# Side-chain replacements in a minibinder against ribosome-binding factor A

A phenylalanine on a β-strand marks the binding site on bacterial ribosome-binding factor A, with helices nearby offering both hydrophobic and charged side chains. The binder is a three-helix protein of 81 residues.

Target sequence: MQRPERLEDQVHFLLSTLVQRELRDPELGFLTLTAVRLSPDRSVAKVYFTVLPANGGDQEAQEGITRKALGRAAGFLRTQLATRLKMKRVPELRFFPDSTLNAGNHMETLLSEIEQERAARPADPDAADTAEA

Starting binder: SEEDAREIEEELEELKELFFEVFEELDPEDEENYEKLKTLFKLNAALVYFLQAFNEQGGKGSPERARRLLARMREGLEALR

Predicted structure:
């Protein structure tokens, strides 16, 4: 375990894990949580998400369906935050679709980050000679 | 072409299935998987952003660029296994 990350990052990771493993609601769709922003007093967490429409469906319609499903799960998610992160104050969760006009740029940024991290990782002593580049 | 778009959509479905397979292989309670899971969530976001960008172009962008991007995502997912 590394040094503690910022609370927003810890909330983001835990919620992302819970959405994928513990929530089995098909109305959630194929979604990803893209950001979490805590209010200064930590009373509210704004949780941004993006989702793929099923079978070529309408993006805005799927976002609405997914937002409602996340809302139904909010109580469970808050309980998990309280238990696992030992928060003195558990924020209210508010979900927003992250429908950005720069989707292509975000995609390229994420892929480049992933590839840079993989190339920089000396996971194998033999690979260290080839990873010098 | 309509054939290119169909092939890209099929590969997208394969990548969605691969994402779930990789996620099932990475126990989030195991601290060794922490960094892999963070990378997996970034790949998931990239996949969703890819589809949004593809739809904004009406599926008429370069098929060769789309296939390259999908190959990069597949490589990233396979590297987590």
């Amino acid at each position: 375990m590394q040094r503690p990350e910022r609370l927003e990052d810890q909330v983001h990771f835990l919620l992302s894990t819970l959405v994928q493993r513990e929530l089995r609601d098909p109305e959630l769709g194929f979604l990803t949580l893209t950001a979490v922003r805590l209010s200064p007093d930590r009373s509210v967490a704004k949780v941004y998400f993006t989702v793929l429409p099923a079978n070529g469906g309408d993006q805005e319609a799927q976002e609405g369906i997914t937002r409602k499903a996340l809302g139904r799960a909010a109580g469970f998610l808050r309980t998990q935050l309280a238990t696992r992160l030992k928060m003195k104050r558990v924020p209210e969760l508010r979900f927003f679709p992250d429908s950005t006009l720069n989707a292509g740029n975000h995609m390229e940024t994420l892929l480049s980050e992933i590839e840079q991290e993989r190339a920089a990782r000396p996971a194998d002593p033999d690979a260290a000679d080839t990873a010098e580049a | 072409s309509e054939e290119d778009a169909r092939e890209i959509e099929e590969e997208l479905e394969e990548l969605k299935e691969l994402f779930f397979e990789v996620f099932e292989e990475l126990d989030p309670e195991d601290e060794e998987n922490y960094e892999k899971l963070k990378t997996l969530f970034k790949l998931n976001a990239a996949l969703v952003y890819f589809l949004q960008a593809f739809n904004e172009q009406g599926g008429k962008g370069s098929p060769e660029r789309a296939r390259r991007l999908l190959a990069r995502m597949r490589e990233g997912l396979e590297a987590l296994r």

All structures and binding changes are computed predictions, not measurements. Each variant is built on and compared with the current lead, initially the starting binder.

## Leu26Arg/Leu43Pro

For binding to the target, Leu26Arg/Leu43Pro is predicted to be very harmful. Leu43 in helix 2 rests against target Ile114, while loop residue Leu26 only grazes target Arg21. The variant cannot be placed reliably on the target. Proline probably disrupts the main binding helix, though arginine beside target Arg21 may also contribute.

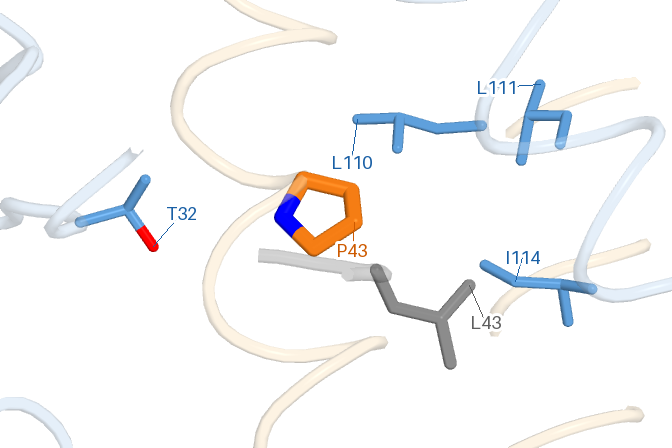
Leu43Pro, overlaid on the earlier pose near target Leu110, Leu111 and Ile114, with the old side chain gray, the new one orange and target residues blue. Here and below, any dashes link polar atoms that lie close in one sampled model; the discussion ignores those that don't recur across predictions.

## Phe20Tyr/Gln52Ile

Carrying Phe20Tyr/Gln52Ile, the design is expected to bind much more strongly than the current lead. Either ring at position 20 lies against target Phe30. Position 52 trades a hydrogen bond to target Thr50 for packing against Thr100 and Ala103, and binder Tyr49 loses its hydrogen bond to target Asp98. Nonpolar contact may suit this patch better, although the two replacements are not separated. Both are carried forward.

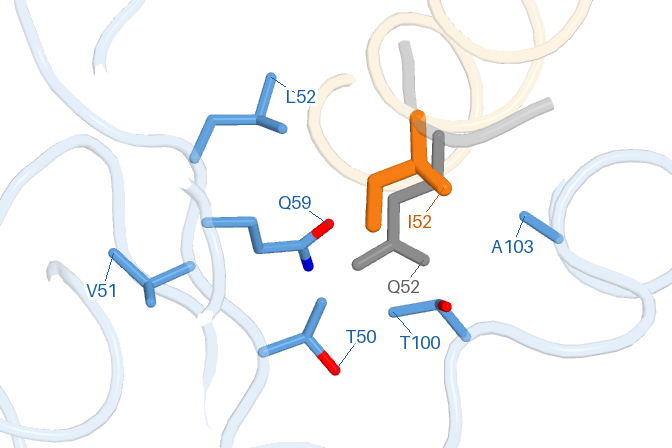
Gln52Ile among target Thr50, Thr100 and Ala103.

## Pro28Ser/Glu29Asp

The predicted affinity with Pro28Ser/Glu29Asp roughly equals that of the current lead, which is retained. Serine gives up most of proline's contact with target Thr17 and Arg21, and the shorter aspartate loses the salt bridge to target Arg84. A new bridge from binder Asp27 to target Arg21 may compensate.

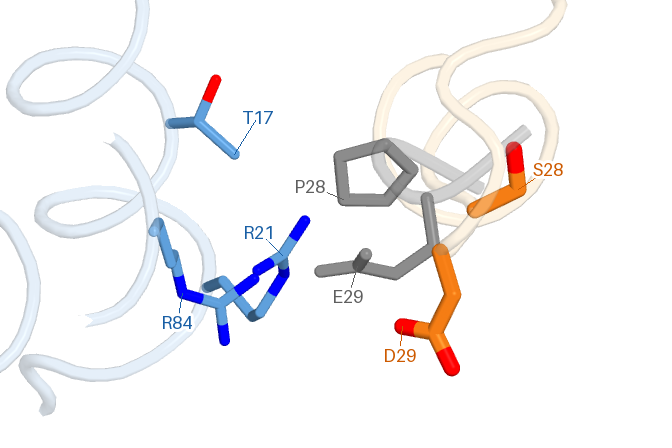
Pro28Ser/Glu29Asp near target Thr17, Arg21 and Arg84.

## Phe23Glu/Phe50Ile

As a result of Phe23Glu/Phe50Ile, modelled affinity decreases sharply. Glu23 still meets target Gln20 and Arg21, adding a backbone hydrogen bond, and Ile50 still meets target Met107. Elsewhere, contacts shift, and binder Arg72 loses its salt bridge to target Glu108. Removing two broad aromatic faces plausibly weakens packing even though their partners remain.

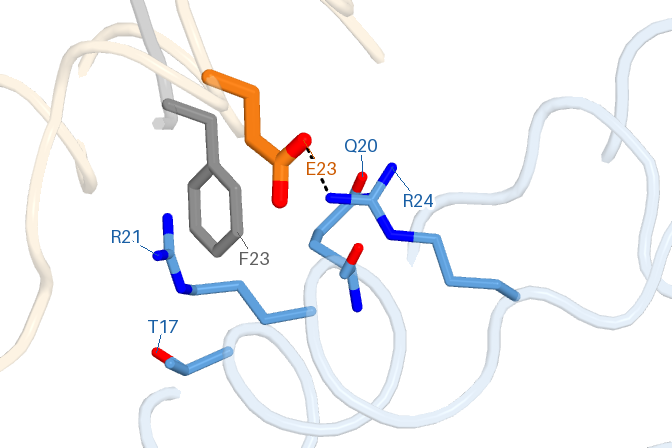
Phe23Glu beside target Gln20 and Arg21.

## Glu24Asp/Ala79Glu

For predicted binding, Glu24Asp/Ala79Glu is inconsequential, and the pair is not kept. Asp24 forms a salt bridge to target Arg24 where glutamate has no stable partner, and position 79 touches target Arg118 as either residue. An exposed charge pair may gain little over contact with water.

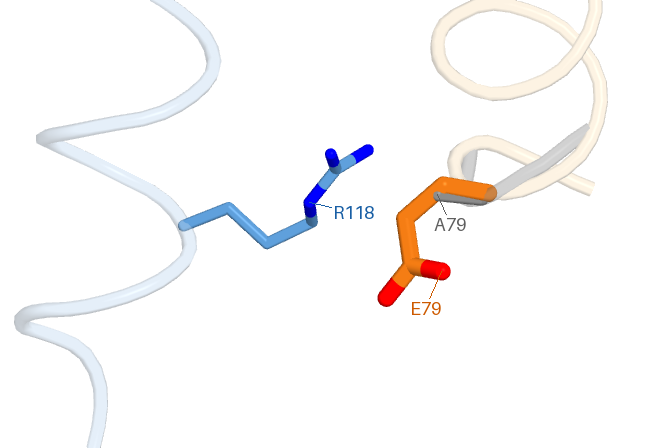
Ala79Glu beside target Arg118.

## Lys16Arg/Arg72Tyr

With Lys16Arg/Arg72Tyr, the binder is predicted to be much weaker than the current lead. Position 16 stays against target Phe30. Arg72 pairs with target Glu108 and Glu115, whereas tyrosine keeps the Leu111 contact but offers only a hydrogen bond to Glu115. Lost charge complementarity with this acidic helix is a likely cause.

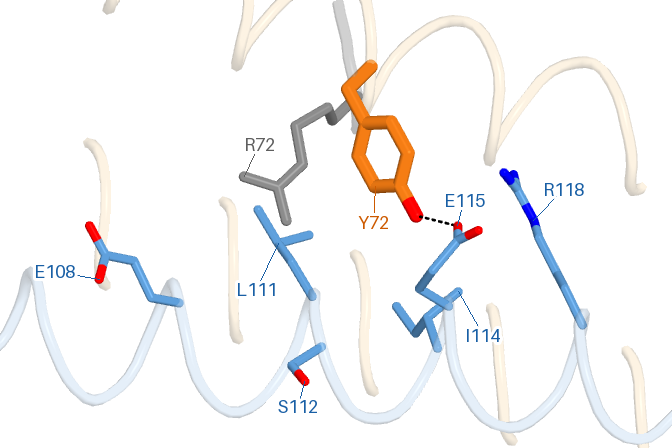
Arg72Tyr facing target Glu108, Leu111 and Glu115.

## Ile52Asn/Ala79Gly

The computed affinity conferred by Ile52Asn/Ala79Gly trails that of the current lead. Asn52 keeps target Thr100 and hydrogen-bonds to Gln59 but leaves Ala103, while binder Tyr49 regains its bond to target Asp98. Hydrogen bonds again seem a poor substitute for nonpolar packing here. However, Gly79 also loses most contact with target Arg118 and may loosen helix 3.

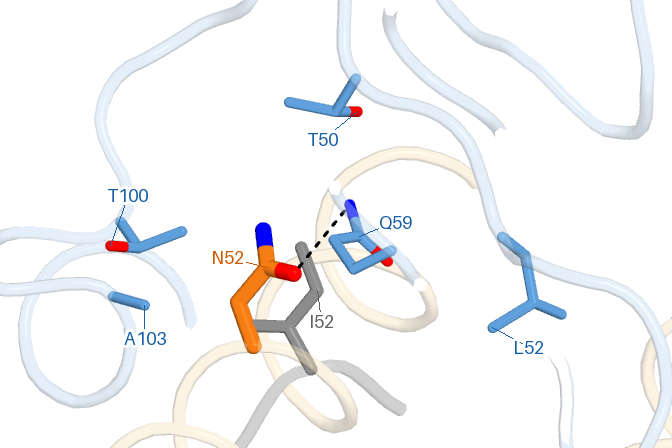
Ile52Asn among target Gln59, Thr100 and Ala103.

## Leu51Met/Ala53Leu

Following Leu51Met/Ala53Leu, predicted affinity holds, and the current lead stays. Methionine preserves the contact with target Leu52, and Leu53 settles against target Ala103 and Gly104, which alanine hardly reaches. Losses may offset this gain: binder Ile52 leaves target Ala103, and binder Lys38 no longer pairs with target Glu5.

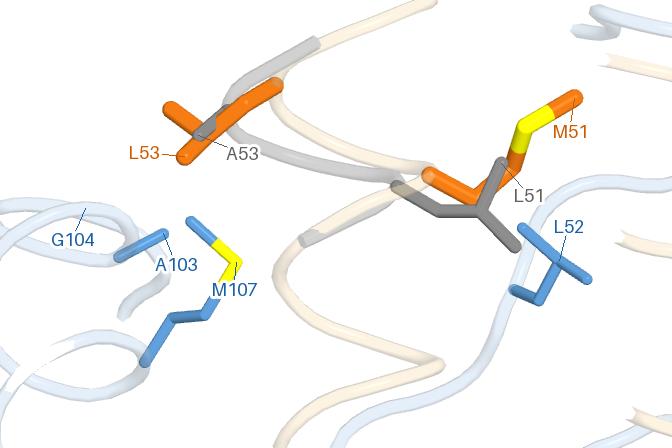
Leu51Met/Ala53Leu near target Leu52, Ala103 and Gly104.

## Ala45Leu/Phe50Tyr

Ala45Leu/Phe50Tyr is strongly detrimental to modelled binding. Ala45 sits against target Thr32, and leucine extends to Thr34 and Leu110 as well. Position 50 keeps target Met107. The contacts alone do not explain the drop; leucine may crowd a tight space, or the tyrosine hydroxyl may be costly to bury.

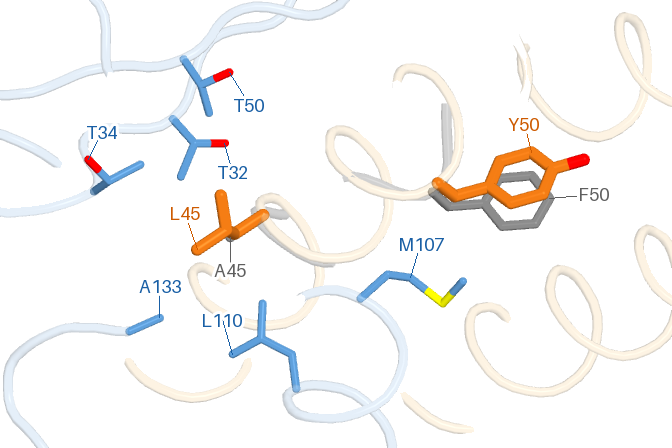
Ala45Leu/Phe50Tyr near target Thr32, Thr34, Met107 and Leu110.

## Lys16Ile/Leu69Ser

Carrying Lys16Ile/Leu69Ser, the design is expected to bind more strongly than the current lead. Positions 16 and 69 keep their respective target partners, Phe30 and Met107. Binder Asn44 loses its hydrogen bond to target Thr32, and binder Met73 leaves Met107. Isoleucine may offer Phe30 a better hydrophobic surface, but the contacts give no clear reason for the gain. This variant becomes the current lead.

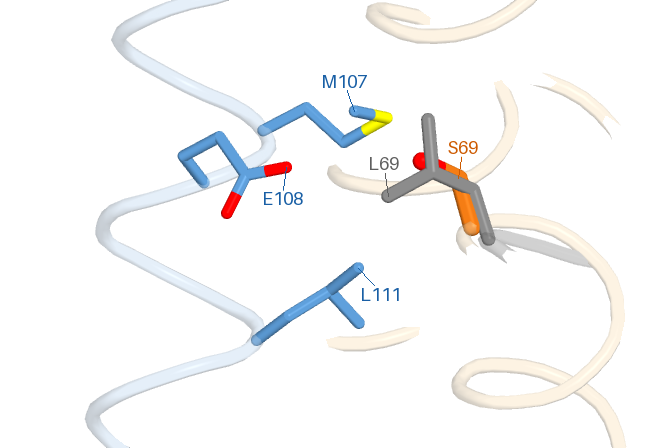
Leu69Ser near target Met107, Glu108 and Leu111.

## Tyr49Phe/Met73Leu

The affinity predicted for Tyr49Phe/Met73Leu about matches that of the current lead, so neither replacement is adopted. Phe49 retains all of tyrosine's packing against target Ala103, His106, Met107 and Leu110, suggesting that the hydroxyl is dispensable. Leu73, like methionine, lies against target Leu111.

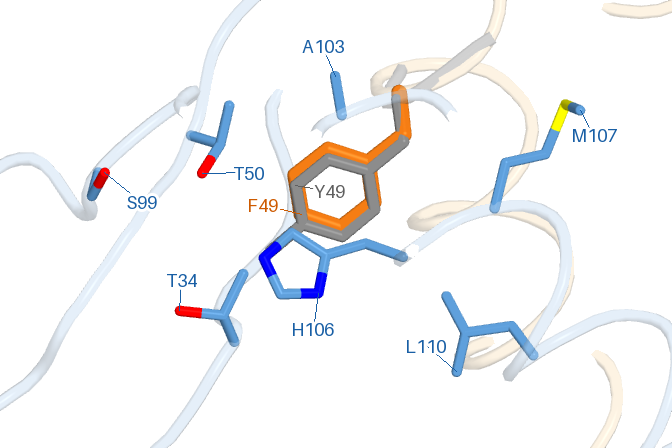
Tyr49Phe among target Ala103, His106, Met107 and Leu110.

## Phe23His/Val48Leu

As a result of Phe23His/Val48Leu, computed affinity is essentially unchanged, and the current lead stands. His23 stays on target Gln20 and exchanges packing against Arg21 for a backbone hydrogen bond. Leu48 adds target Leu31 and Val51 to valine's strand contacts, but binder Ile16 and Phe19 both leave target Phe30. These gains and losses may cancel.

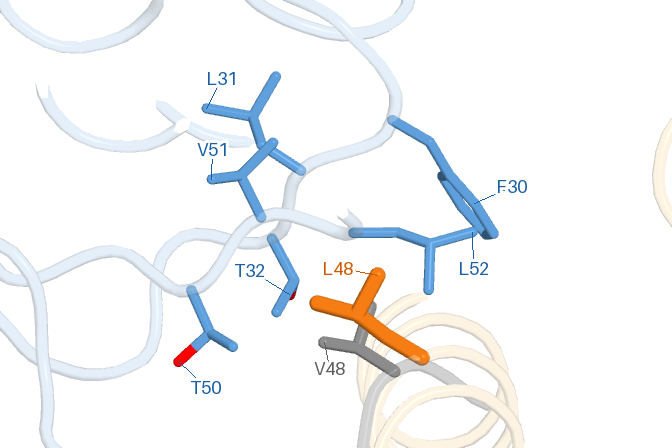
Val48Leu against target Phe30, Leu31, Thr32, Thr50, Val51 and Leu52.

## Tyr49Ala/Ser69Thr

For binding to the target, Tyr49Ala/Ser69Thr is predicted to be very damaging. Ala49 keeps only target Met107, losing Ala103, His106 and Leu110, while Thr69 touches Met107 as serine does. Binder Val48 and Ile52 also lose some packing. Since phenylalanine is tolerated at position 49, the missing ring is the likeliest cause.

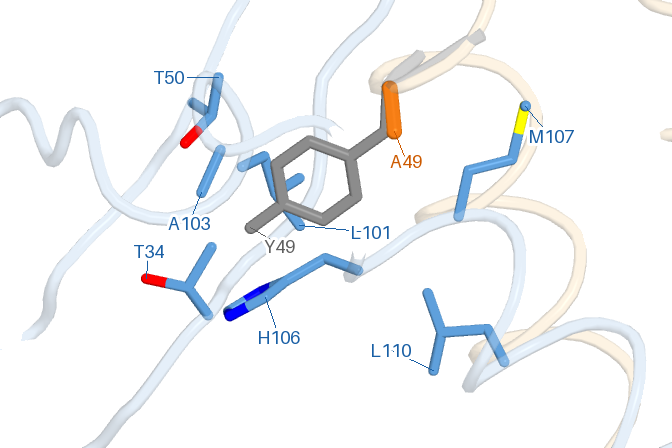
Tyr49Ala among target Ala103, His106, Met107 and Leu110.

## Phe23Asp/Phe41Leu

With Phe23Asp/Phe41Leu, the binder is modelled as far weaker than the current lead. Asp23 replaces packing against target Gln20 and Arg21 with a salt bridge and backbone hydrogen bond to Arg21. Leu41 keeps target Phe13 and Ser16 but loses Thr17. Both variants with an acid at position 23 fare badly while the histidine variant holds, suggesting a preference for a ring, though each carries a second replacement.

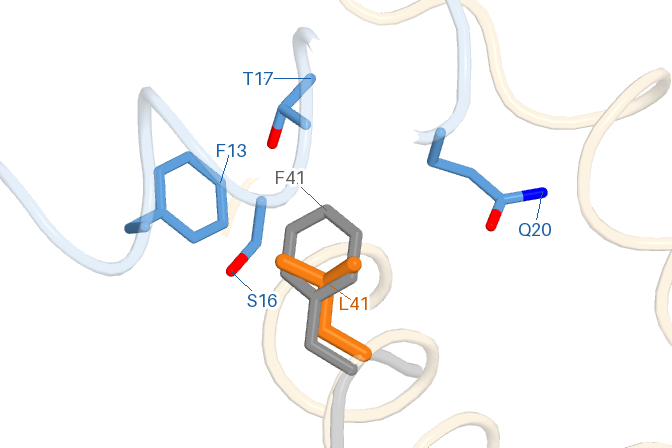
Phe41Leu beside target Phe13, Ser16 and Thr17.

## Arg72Pro/Glu75Asp

The predicted affinity conferred by Arg72Pro/Glu75Asp falls far below that of the current lead. Proline loses the salt bridges to target Glu108 and Glu115, scarcely reaches Leu111 and probably distorts helix 3. Position 75 only brushes target Arg118 before and after, so position 72 more plausibly accounts for the loss.

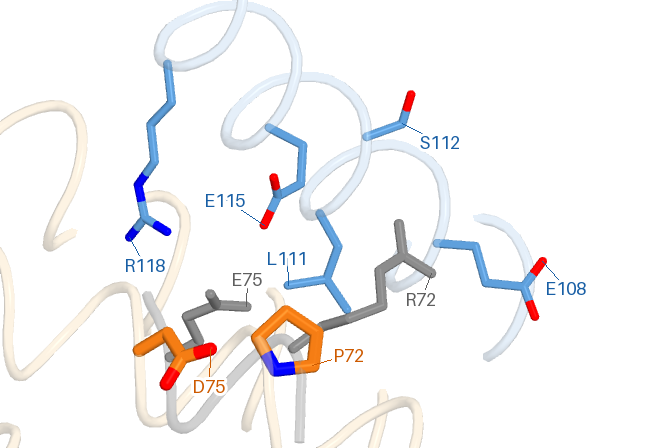
Arg72Pro/Glu75Asp facing target Glu108, Leu111, Glu115 and Arg118.

## Lys38His/Leu51Gly

As a result of Lys38His/Leu51Gly, predicted affinity increases. His38 loses lysine's salt bridge to target Glu5 and most of its contact with Phe13, and Gly51 nearly loses target Leu52. Meanwhile, binder Tyr34 shifts from target Glu5 to Gln2 and Pro4, and binder Glu24 pairs with target Arg24. The local losses do not explain the gain, which may reflect a small repositioning. Both replacements are kept.

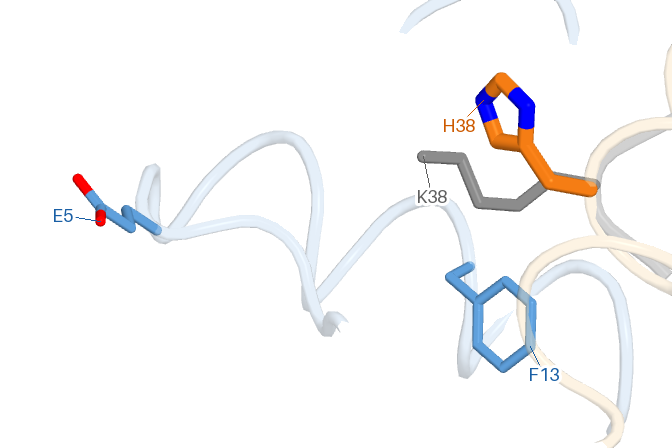
Lys38His near target Glu5 and Phe13.

## The best design and what the predictions favor

The best design carries Lys16Ile/Phe20Tyr/Lys38His/Leu51Gly/Gln52Ile/Leu69Ser and is predicted to bind far more strongly than the starting binder.

Final sequence: SEEDAREIEEELEELIELFYEVFEELDPEDEENYEKLHTLFKLNAALVYFGIAFNEQGGKGSPERARRSLARMREGLEALR

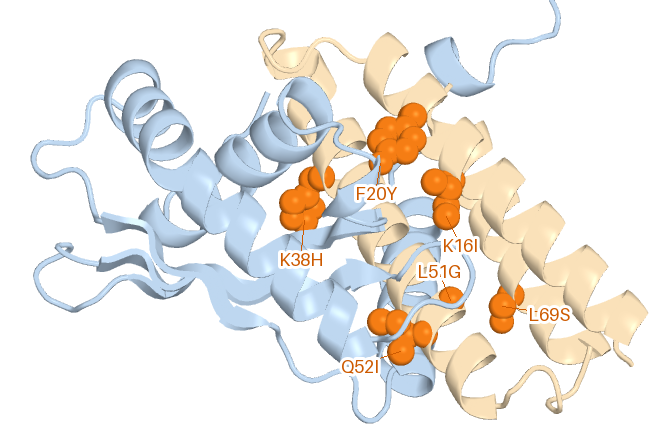
The final complex, with the target pale blue, the binder pale orange and side chains that differ from the start shown as orange spheres.

Because replacements come in pairs, preferences at single positions are inferences. The predictions favor a largely hydrophobic face on binder helix 2: Phe41 against target Phe13 and Thr17, a small Ala45 over target Thr32, and valine or leucine at 48 on the target's strands. Further along, they favor an aromatic ring at 49, Phe50 against target Met107, and a nonpolar residue such as isoleucine at 52.

On the flanks, they favor binder Ile16, Phe19 and Tyr20 around target Phe30, a ring at 23 beside target Gln20, and arginine at 72 between target Glu108 and Glu115. Binder positions 51 and 69 can be small, and salt bridges from 29 and 38 appear dispensable.

The changes to avoid are proline within the contacting helices, acids at 23, extra bulk at 45, polar amides at 52, and removal of the ring at 49 or the positive charge at 72.